The site on this target, a bacterial nucleic acid-binding protein, mixes charged and greasy chemistry. Lysines and arginines surround a few exposed hydrophobic side chains, and a binder has to accommodate both. The starting design is a 90-residue helical minibinder.

Target sequence: MSRPIVLDSGPLGMVTNPKAKGVPLDCQFWLKTLLRRGERVAIPEIADYEVRRELLRAGLLRSLHRLDNLKQTLEYIPIQTETMLLAASLWAEARQTGQPTADAKALDGDVILSAQVRLLCDDNTEAIVATTNLAHLSRFINAFNWQSID

Starting binder sequence: GKVLTADKFMEVLKSGMSEEAKKLYEEAVELFVKSMKEEDKKAWYASADKFFELYKTIAKEEAGIDPDDVDEDEMDDAWSLFVDELMARQ

Structure prediction before any mutation:
Amino acid sequence: MSRPIVLDSGPLGMVTNPKAKGVPLDCQFWLKTLLRRGERVAIPEIADYEVRRELLRAGLLRSLHRLDNLKQTLEYIPIQTETMLLAASLWAEARQTGQPTADAKALDGDVILSAQVRLLCDDNTEAIVATTNLAHLSRFINAFNWQSID
Amino acid sequence: GKVLTADKFMEVLKSGMSEEAKKLYEEAVELFVKSMKEEDKKAWYASADKFFELYKTIAKEEAGIDPDDVDEDEMDDAWSLFVDELMARQ
Repeated sequence: MSRPIVLDSGPLGMVTNPKAKGVPLDCQFWLKTLLRRGERVAIPEIADYEVRRELLRAGLLRSLHRLDNLKQTLEYIPIQTETMLLAASLWAEARQTGQPTADAKALDGDVILSAQVRLLCDDNTEAIVATTNLAHLSRFINAFNWQSID
Repeated sequence: GKVLTADKFMEVLKSGMSEEAKKLYEEAVELFVKSMKEEDKKAWYASADKFFELYKTIAKEEAGIDPDDVDEDEMDDAWSLFVDELMARQ
């Protein structure tokens, strides 16, 4: 019915360890209004991993609990073998047809996220990705700056 | 001084507030409800501002903490807990 809005690590990070001012406060409002409207919001496992490793590194236990709570209340998209096989194909294609970002690590995250989203989509399901940086995701999937999604 | 943790702050909200804190709380809740019902971003900011006044008031009352010296990370965590609680009432 409604398309799922898939959170990249940027928006997920902001709502998981939010600051009560500025852009993070806007991001909190954005997420809460989407949920109140009954919009579908989903966490892809790659974004969970990227946010979680930083929270663990920083010892931010309350934020870890908040991330776990969001995973229980939002939709969750796991990584499977099929995900990684598709991600490898997307990675190879990107290398063959144009330069990814200079950061090879960023390309890995982008193709894994893109694979998760593509495998979620079928004839009846379209997904969009909310991100803070759409430059490299748009070649693979329907991605937008989170602030432009209502 | 001491630090008012977000968990301790939430305990005070549940166990009982001063009259001054109670007024601030009711205003923050009213603004929060308006922000969600009307998708009103100004009301959302105003709710957060009123919440900061509440947090600082309780920090002073409960722990003698100067409003300018509150732990911003704990205050931000308290805001998140407050929002989550109000959203759960929907």

All structures and changes in binding described here are computed predictions, and none comes from a laboratory measurement. Each step edits the binder and is compared with the current lead, the best design up to that point, which is initially the starting design.

The first step, D84E, lengthens an aspartate in binder helix 4 that forms a salt bridge with target Lys32. The prediction is probably no real difference in affinity, so the edit is not kept. Glu84 gives up the bridge and only grazes target Arg66, which suggests that this ion pair contributes little on its own.

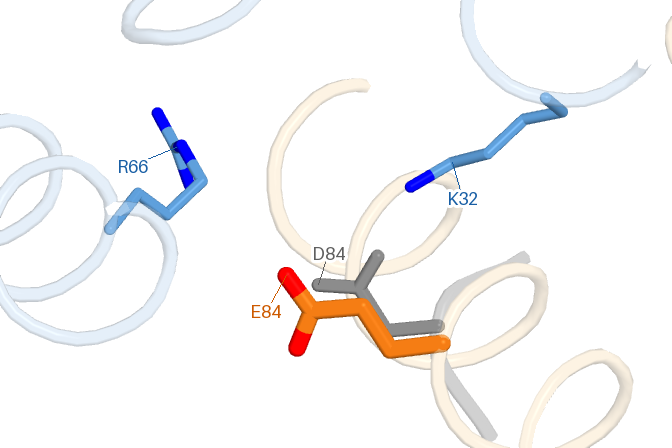
D84E is shown near target Lys32 and Arg66, with the old side chain gray, the new one orange and target residues blue, as in all close-ups. Dashes in these pictures mark polar contacts in a single prediction; the text follows the consensus of the predictions, so the two can differ.

E39I replaces a glutamate, in the loop between binder helices 2 and 3, that pairs with target Arg37. Predicted binding is judged worse than the current lead's, and the edit is dropped. Ile39 rests against target Phe29 and Thr33, but this nonpolar contact apparently does not make up for the lost polar link to the arginine.

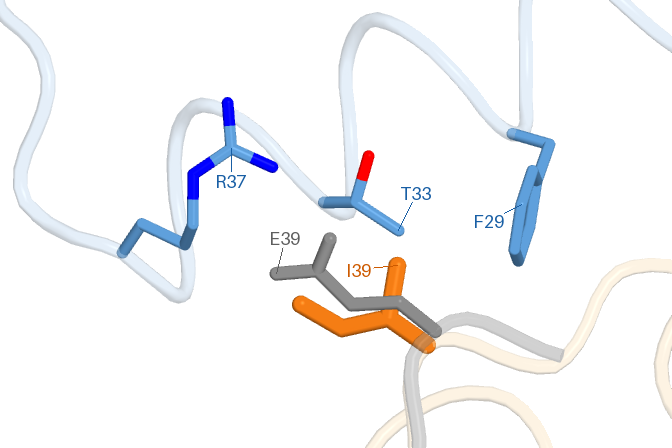
E39I is shown with target Phe29, Thr33 and Arg37.

The next step is K37E/E39Q/D77E/Q90E. Binder Lys37 and Gln90 skim target Arg36, Glu39 pairs with target Arg37, and Asp77 forms salt bridges with target Arg62 and Arg66. The variant is expected to bind about as well as the current lead, which stays. Glu37 and Glu90 remain marginal, Glu77 touches Arg62 without either bridge, and binder Asp76 loses its hydrogen bond to the target Ala20 backbone. Gln39 hydrogen-bonds to Arg37, so a neutral polar partner may suffice there, although the other edits could mask a cost.

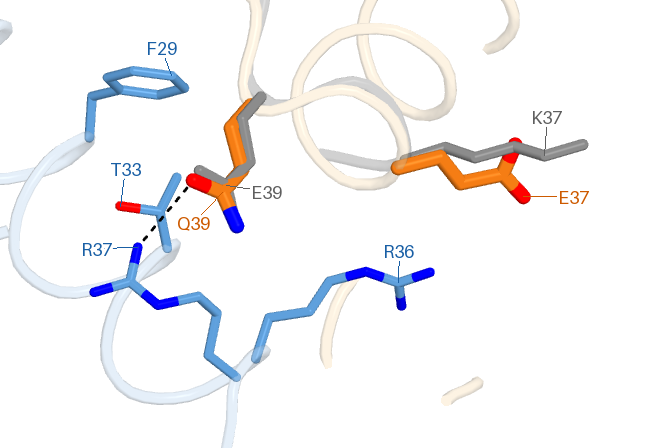
E39Q and K37E are shown with target Phe29, Thr33, Arg36 and Arg37.

W79I removes a helix 4 tryptophan that lies against target Ala20 and Leu25 and hydrogen-bonds to Gln28. A large loss in affinity is predicted, and the tryptophan is retained. Ile79 makes only glancing contact with Ala20. A short, branched aliphatic group is probably a poor substitute for a flat ring with polar character at this position.

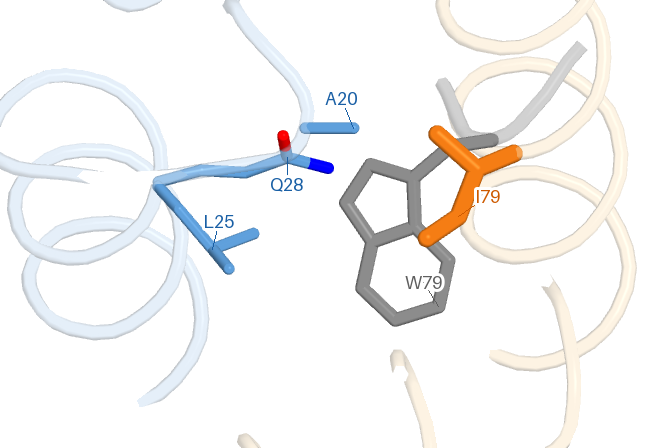
W79I is shown with target Ala20, Leu25 and Gln28.

K37R exchanges one basic residue for another in binder helix 2, where the lysine only brushes target Arg36. Modelled binding is equivalent, and the current lead is unchanged. The new arginine is just as peripheral, which likely explains the indifference.

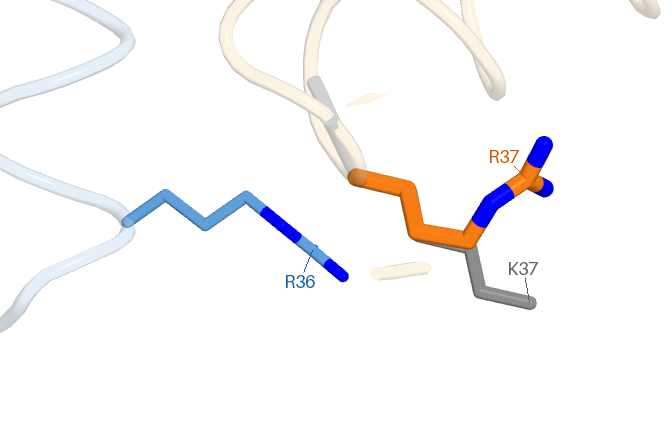
K37R is shown beside target Arg36.

A6S adds a hydroxyl to a helix 1 alanine at the fringe of target Arg62. Predicted affinity stays about the same, so the edit is not adopted. Ser6 has no persistent contact with the target. Binder Asp7 loses its salt bridge to Arg62 and binder Ala48 its contact with target Leu25, suggesting that neither is essential.

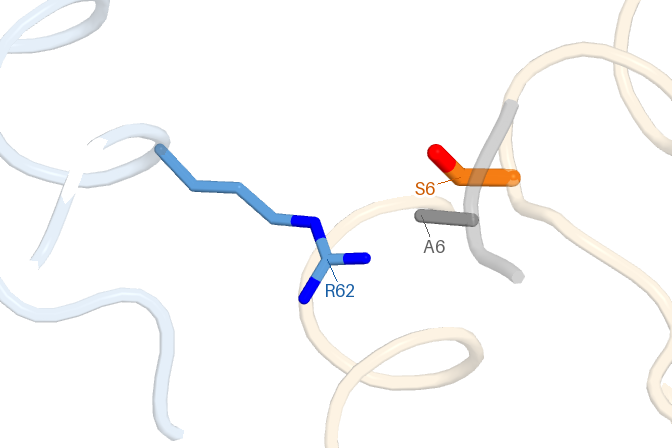
A6S is shown near target Arg62.

M36F/E39Q/D73E/D76G alters both ends of the interface. Binder Met36 lies against target Phe29, Lys32 and Arg36, and its backbone hydrogen-bonds to Arg36. Glu39 pairs with target Arg37 and Asp73 with target Lys19, while Asp76 contacts Lys19 and hydrogen-bonds to the target Ala20 backbone. The likely result is a loss in predicted affinity, and the set is discarded. Phe36 keeps the packing but not the hydrogen bond, and Gln39 this time misses Arg37. Glu73 shifts to target Pro18, and Gly76 scarcely reaches the target. The combined loss of polar contacts is a plausible cause, but no single edit can be blamed.

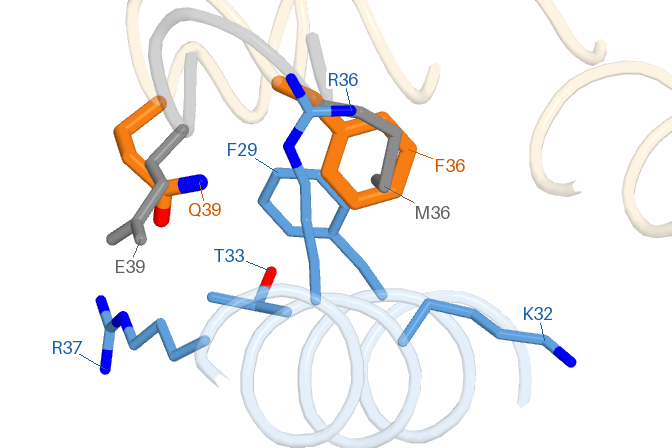
M36F and E39Q are shown with target Phe29, Lys32, Thr33, Arg36 and Arg37.

In A6E/S35R/Y45F/F52A, binder Ala6 and Ser35 start out grazing target Arg62 and Phe29, respectively. In helix 3, Tyr45 contacts target Leu25 and hydrogen-bonds to Asp26, and Phe52 covers target Ala20. Predicted binding is judged far worse, and the current lead stands. The variant cannot be placed reliably on the target, so its contacts are unknown. Removing the tyrosine hydroxyl, deleting the ring at 52 or adding an arginine near a basic surface could each contribute.

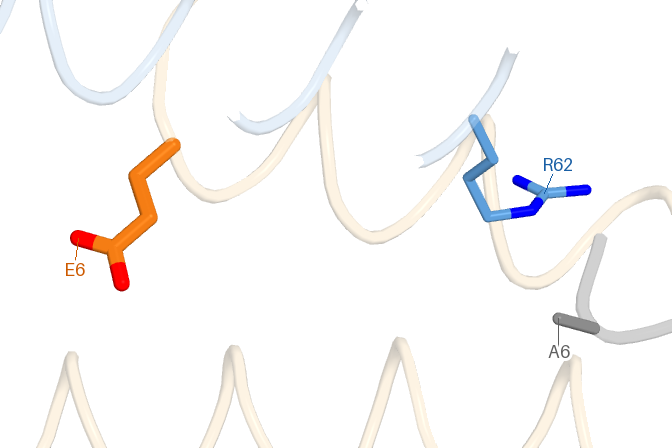
A6E is shown near target Arg62, with the variant laid onto the earlier design's pose.

F52L/D76P/D77K/V83Y changes binder Phe52, which covers target Ala20, and three helix 4 residues. Asp76 engages target Lys19 and Ala20, Asp77 pairs with target Arg62 and Arg66, and Val83 touches target Lys32. The variant is expected to bind much more weakly and is set aside. No dependable binding mode emerges. Proline may distort the helix, and Lys77 would bring positive charge toward the arginines, but these effects are not separated.

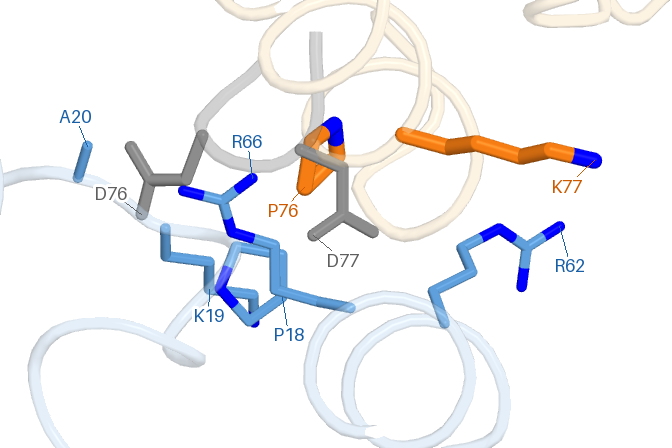
D76P and D77K are shown with target Pro18, Lys19, Ala20, Arg62 and Arg66.

W44Y swaps aromatic rings in binder helix 3. Trp44 sits against target Leu25, Gln28 and Phe29 and hydrogen-bonds to the Leu25 backbone. The prediction is a large loss in affinity, so Trp44 stays. Tyr44 still meets Leu25 and Phe29 but loses Gln28 and the hydrogen bond. The position appears to need the indole's breadth and its well-placed NH donor.

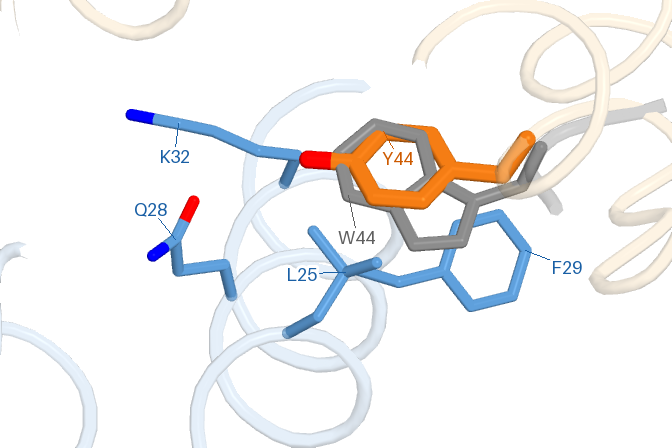
W44Y is shown with target Leu25, Gln28, Phe29 and Lys32.

M87F replaces a methionine near the end of binder helix 4 that touches target Lys32. Modelled binding is judged better, and this variant becomes the current lead. Phe87 keeps Lys32 and extends to target Leu35 and Arg36. Lysine and arginine have long nonpolar stems, and together with the leucine they probably offer a good surface for a rigid ring.

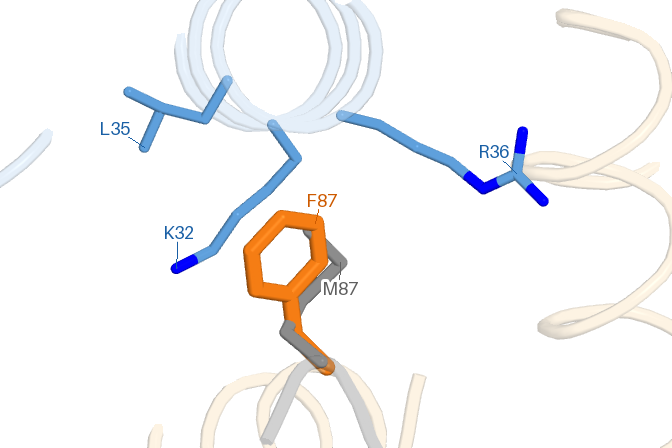
M87F is shown with target Lys32, Leu35 and Arg36.

E11K/K22E/K37E/F87M combines three charge reversals with a return to methionine. Binder Glu11 and Lys22 make no lasting target contact, Lys37 skims target Arg36, and Phe87 spans target Lys32, Leu35 and Arg36. The variant is predicted to bind less well, and the current lead keeps Phe87. The reversed charges gain no contacts, and Met87 reaches only Lys32. Because the preceding step isolates position 87, losing the ring is the likeliest cause.

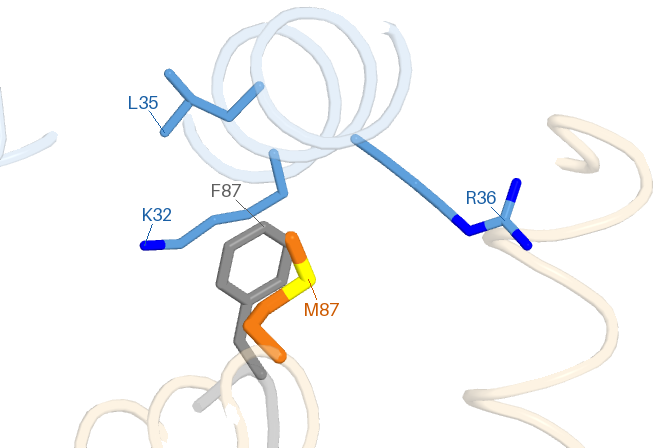
F87M is shown with target Lys32, Leu35 and Arg36.

W44S puts a small polar residue in place of the binder tryptophan that engages target Leu25, Gln28 and Phe29. Predicted affinity falls sharply, and the edit is rejected. The variant has no trustworthy placement on the target. Taken with the tyrosine result, this points to Trp44 as an anchor of the interface.

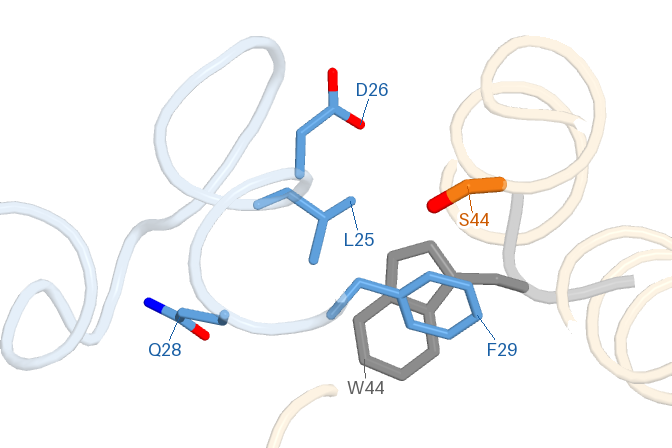
W44S is shown with target Leu25, Asp26, Gln28 and Phe29.

D40R reverses the charge of a binder loop residue that makes only faint contact with target Phe29. Computed binding is judged far worse, and Asp40 is kept. Arg40 is equally remote, while binder Met36 loses its backbone hydrogen bond to target Arg36. These contacts hardly explain so large a change. The aspartate may shape the loop leading into helix 3, or the basic target may repel the added positive charge.

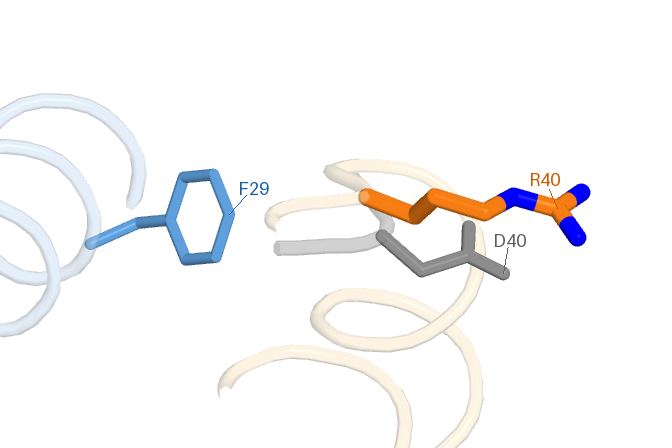
D40R is shown near target Phe29.

E62V replaces a glutamate in binder helix 3 that has no regular contact with the target. The variant is expected to bind about equally well, and the current lead remains. Val62 also stays clear of the target, consistent with a position outside the interface.

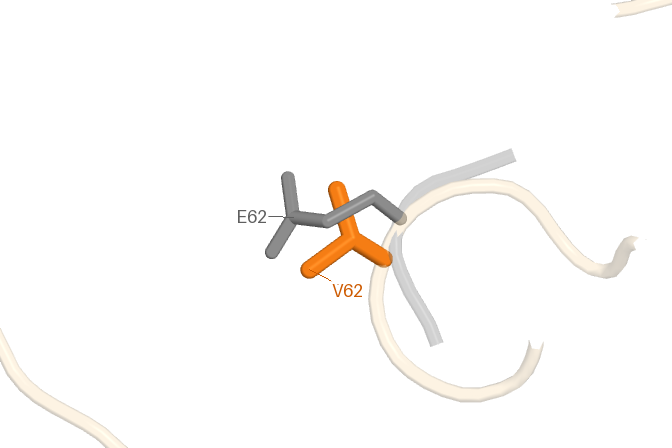
E62V is shown with no target residue close enough to be drawn.

The step M36Y/W44S/W79S/Q90Y edits residues across the binder's contact face. Met36 contacts target Phe29 and Lys32, with a backbone hydrogen bond to Arg36. Trp44 and Trp79 both engage target Leu25 and Gln28, and also Phe29 and Ala20, respectively, while Gln90 brushes target Arg36. A large loss in affinity is predicted, and none of the edits is kept. The model finds no convincing arrangement of the complex. W44S alone has the same effect, so little can be inferred about the other edits.

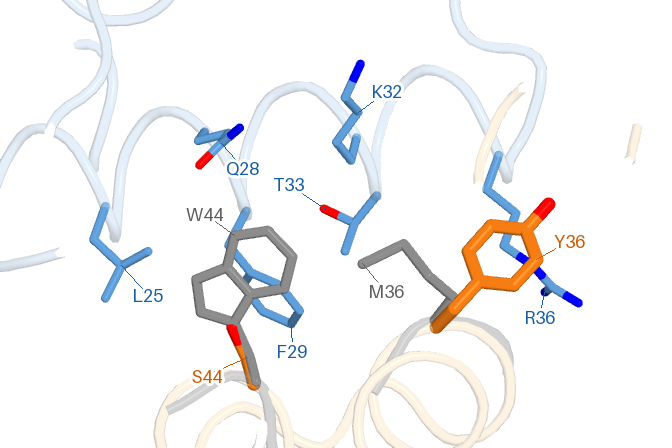
M36Y and W44S are shown with target Leu25, Gln28, Phe29, Lys32, Thr33 and Arg36, with the variant laid onto the earlier design's pose.

Y45R/F52W/D77Y/W79H spans binder helices 3 and 4. Tyr45 contacts target Leu25 and hydrogen-bonds to Asp26, Phe52 covers target Ala20, and Asp77 pairs with target Arg62. Trp79 lies against Ala20 and Leu25 and hydrogen-bonds to target Gln28. Predicted binding is judged better, and the variant becomes the current lead with all four edits. Arg45 forms a salt bridge with Asp26, Tyr77 rests against Arg62, and His79 holds Ala20, which Trp52 only grazes. Binder Met75 now meets Ala20 and Ala48 regains Leu25, while binder Asp7 and Asp73 lose their bridges to target Arg62 and Lys19. The new ion pair and the repacking around Ala20 may offset the tryptophan's lost contacts, but no edit can be credited individually.

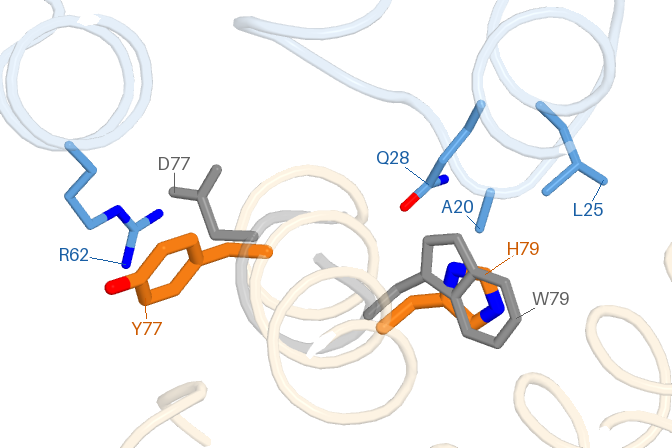
W79H and D77Y are shown with target Ala20, Leu25, Gln28 and Arg62.

This design, carrying Y45R/F52W/D77Y/W79H/M87F, is the best overall. Its interface is modelled with confidence, and it is predicted to bind far better than the starting design.

Final binder sequence: GKVLTADKFMEVLKSGMSEEAKKLYEEAVELFVKSMKEEDKKAWRASADKFWELYKTIAKEEAGIDPDDVDEDEMDYAHSLFVDELFARQ

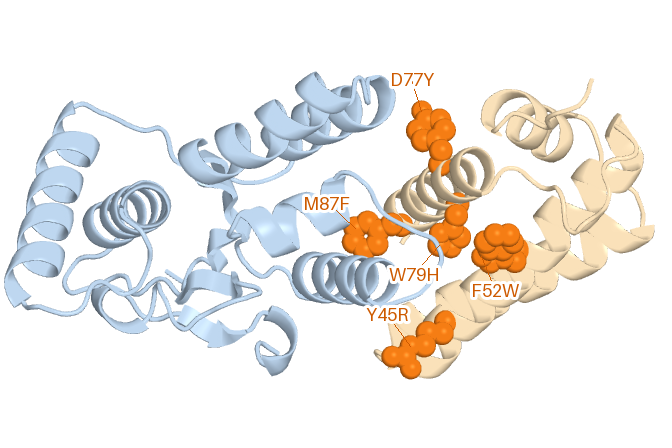
The final complex is shown with the target pale blue, the binder pale orange and the side chains that differ from the start as orange spheres.

For this target, the predictions favor aromatic anchors surrounded by selected polar contacts. The clearest preferences are tryptophan at binder position 44, covering target Leu25, Gln28 and Phe29 and bonding to the Leu25 backbone, and phenylalanine at 87, across target Lys32, Leu35 and Arg36. Position 79 appears to need a nitrogen-containing ring against target Ala20, either tryptophan or, alongside its companion edits, histidine. Position 39 favors a polar side chain that reaches target Arg37. Binder Met36 against target Phe29, Arg45 against target Asp26, Asp76 at the target Ala20 backbone and Tyr77 against target Arg62 also belong to the best interface, though none is tested alone.

The predictions argue against smaller residues at 44, isoleucine at 39 or 79 and arginine in place of Asp40, and more tentatively against proline within helix 4. Conservative edits at binder positions 6, 37 and 84, or valine at 62, offer no predicted gain. Several salt bridges to the target's basic rim seem dispensable, so charge matching alone is unlikely to replace well-fitted rings.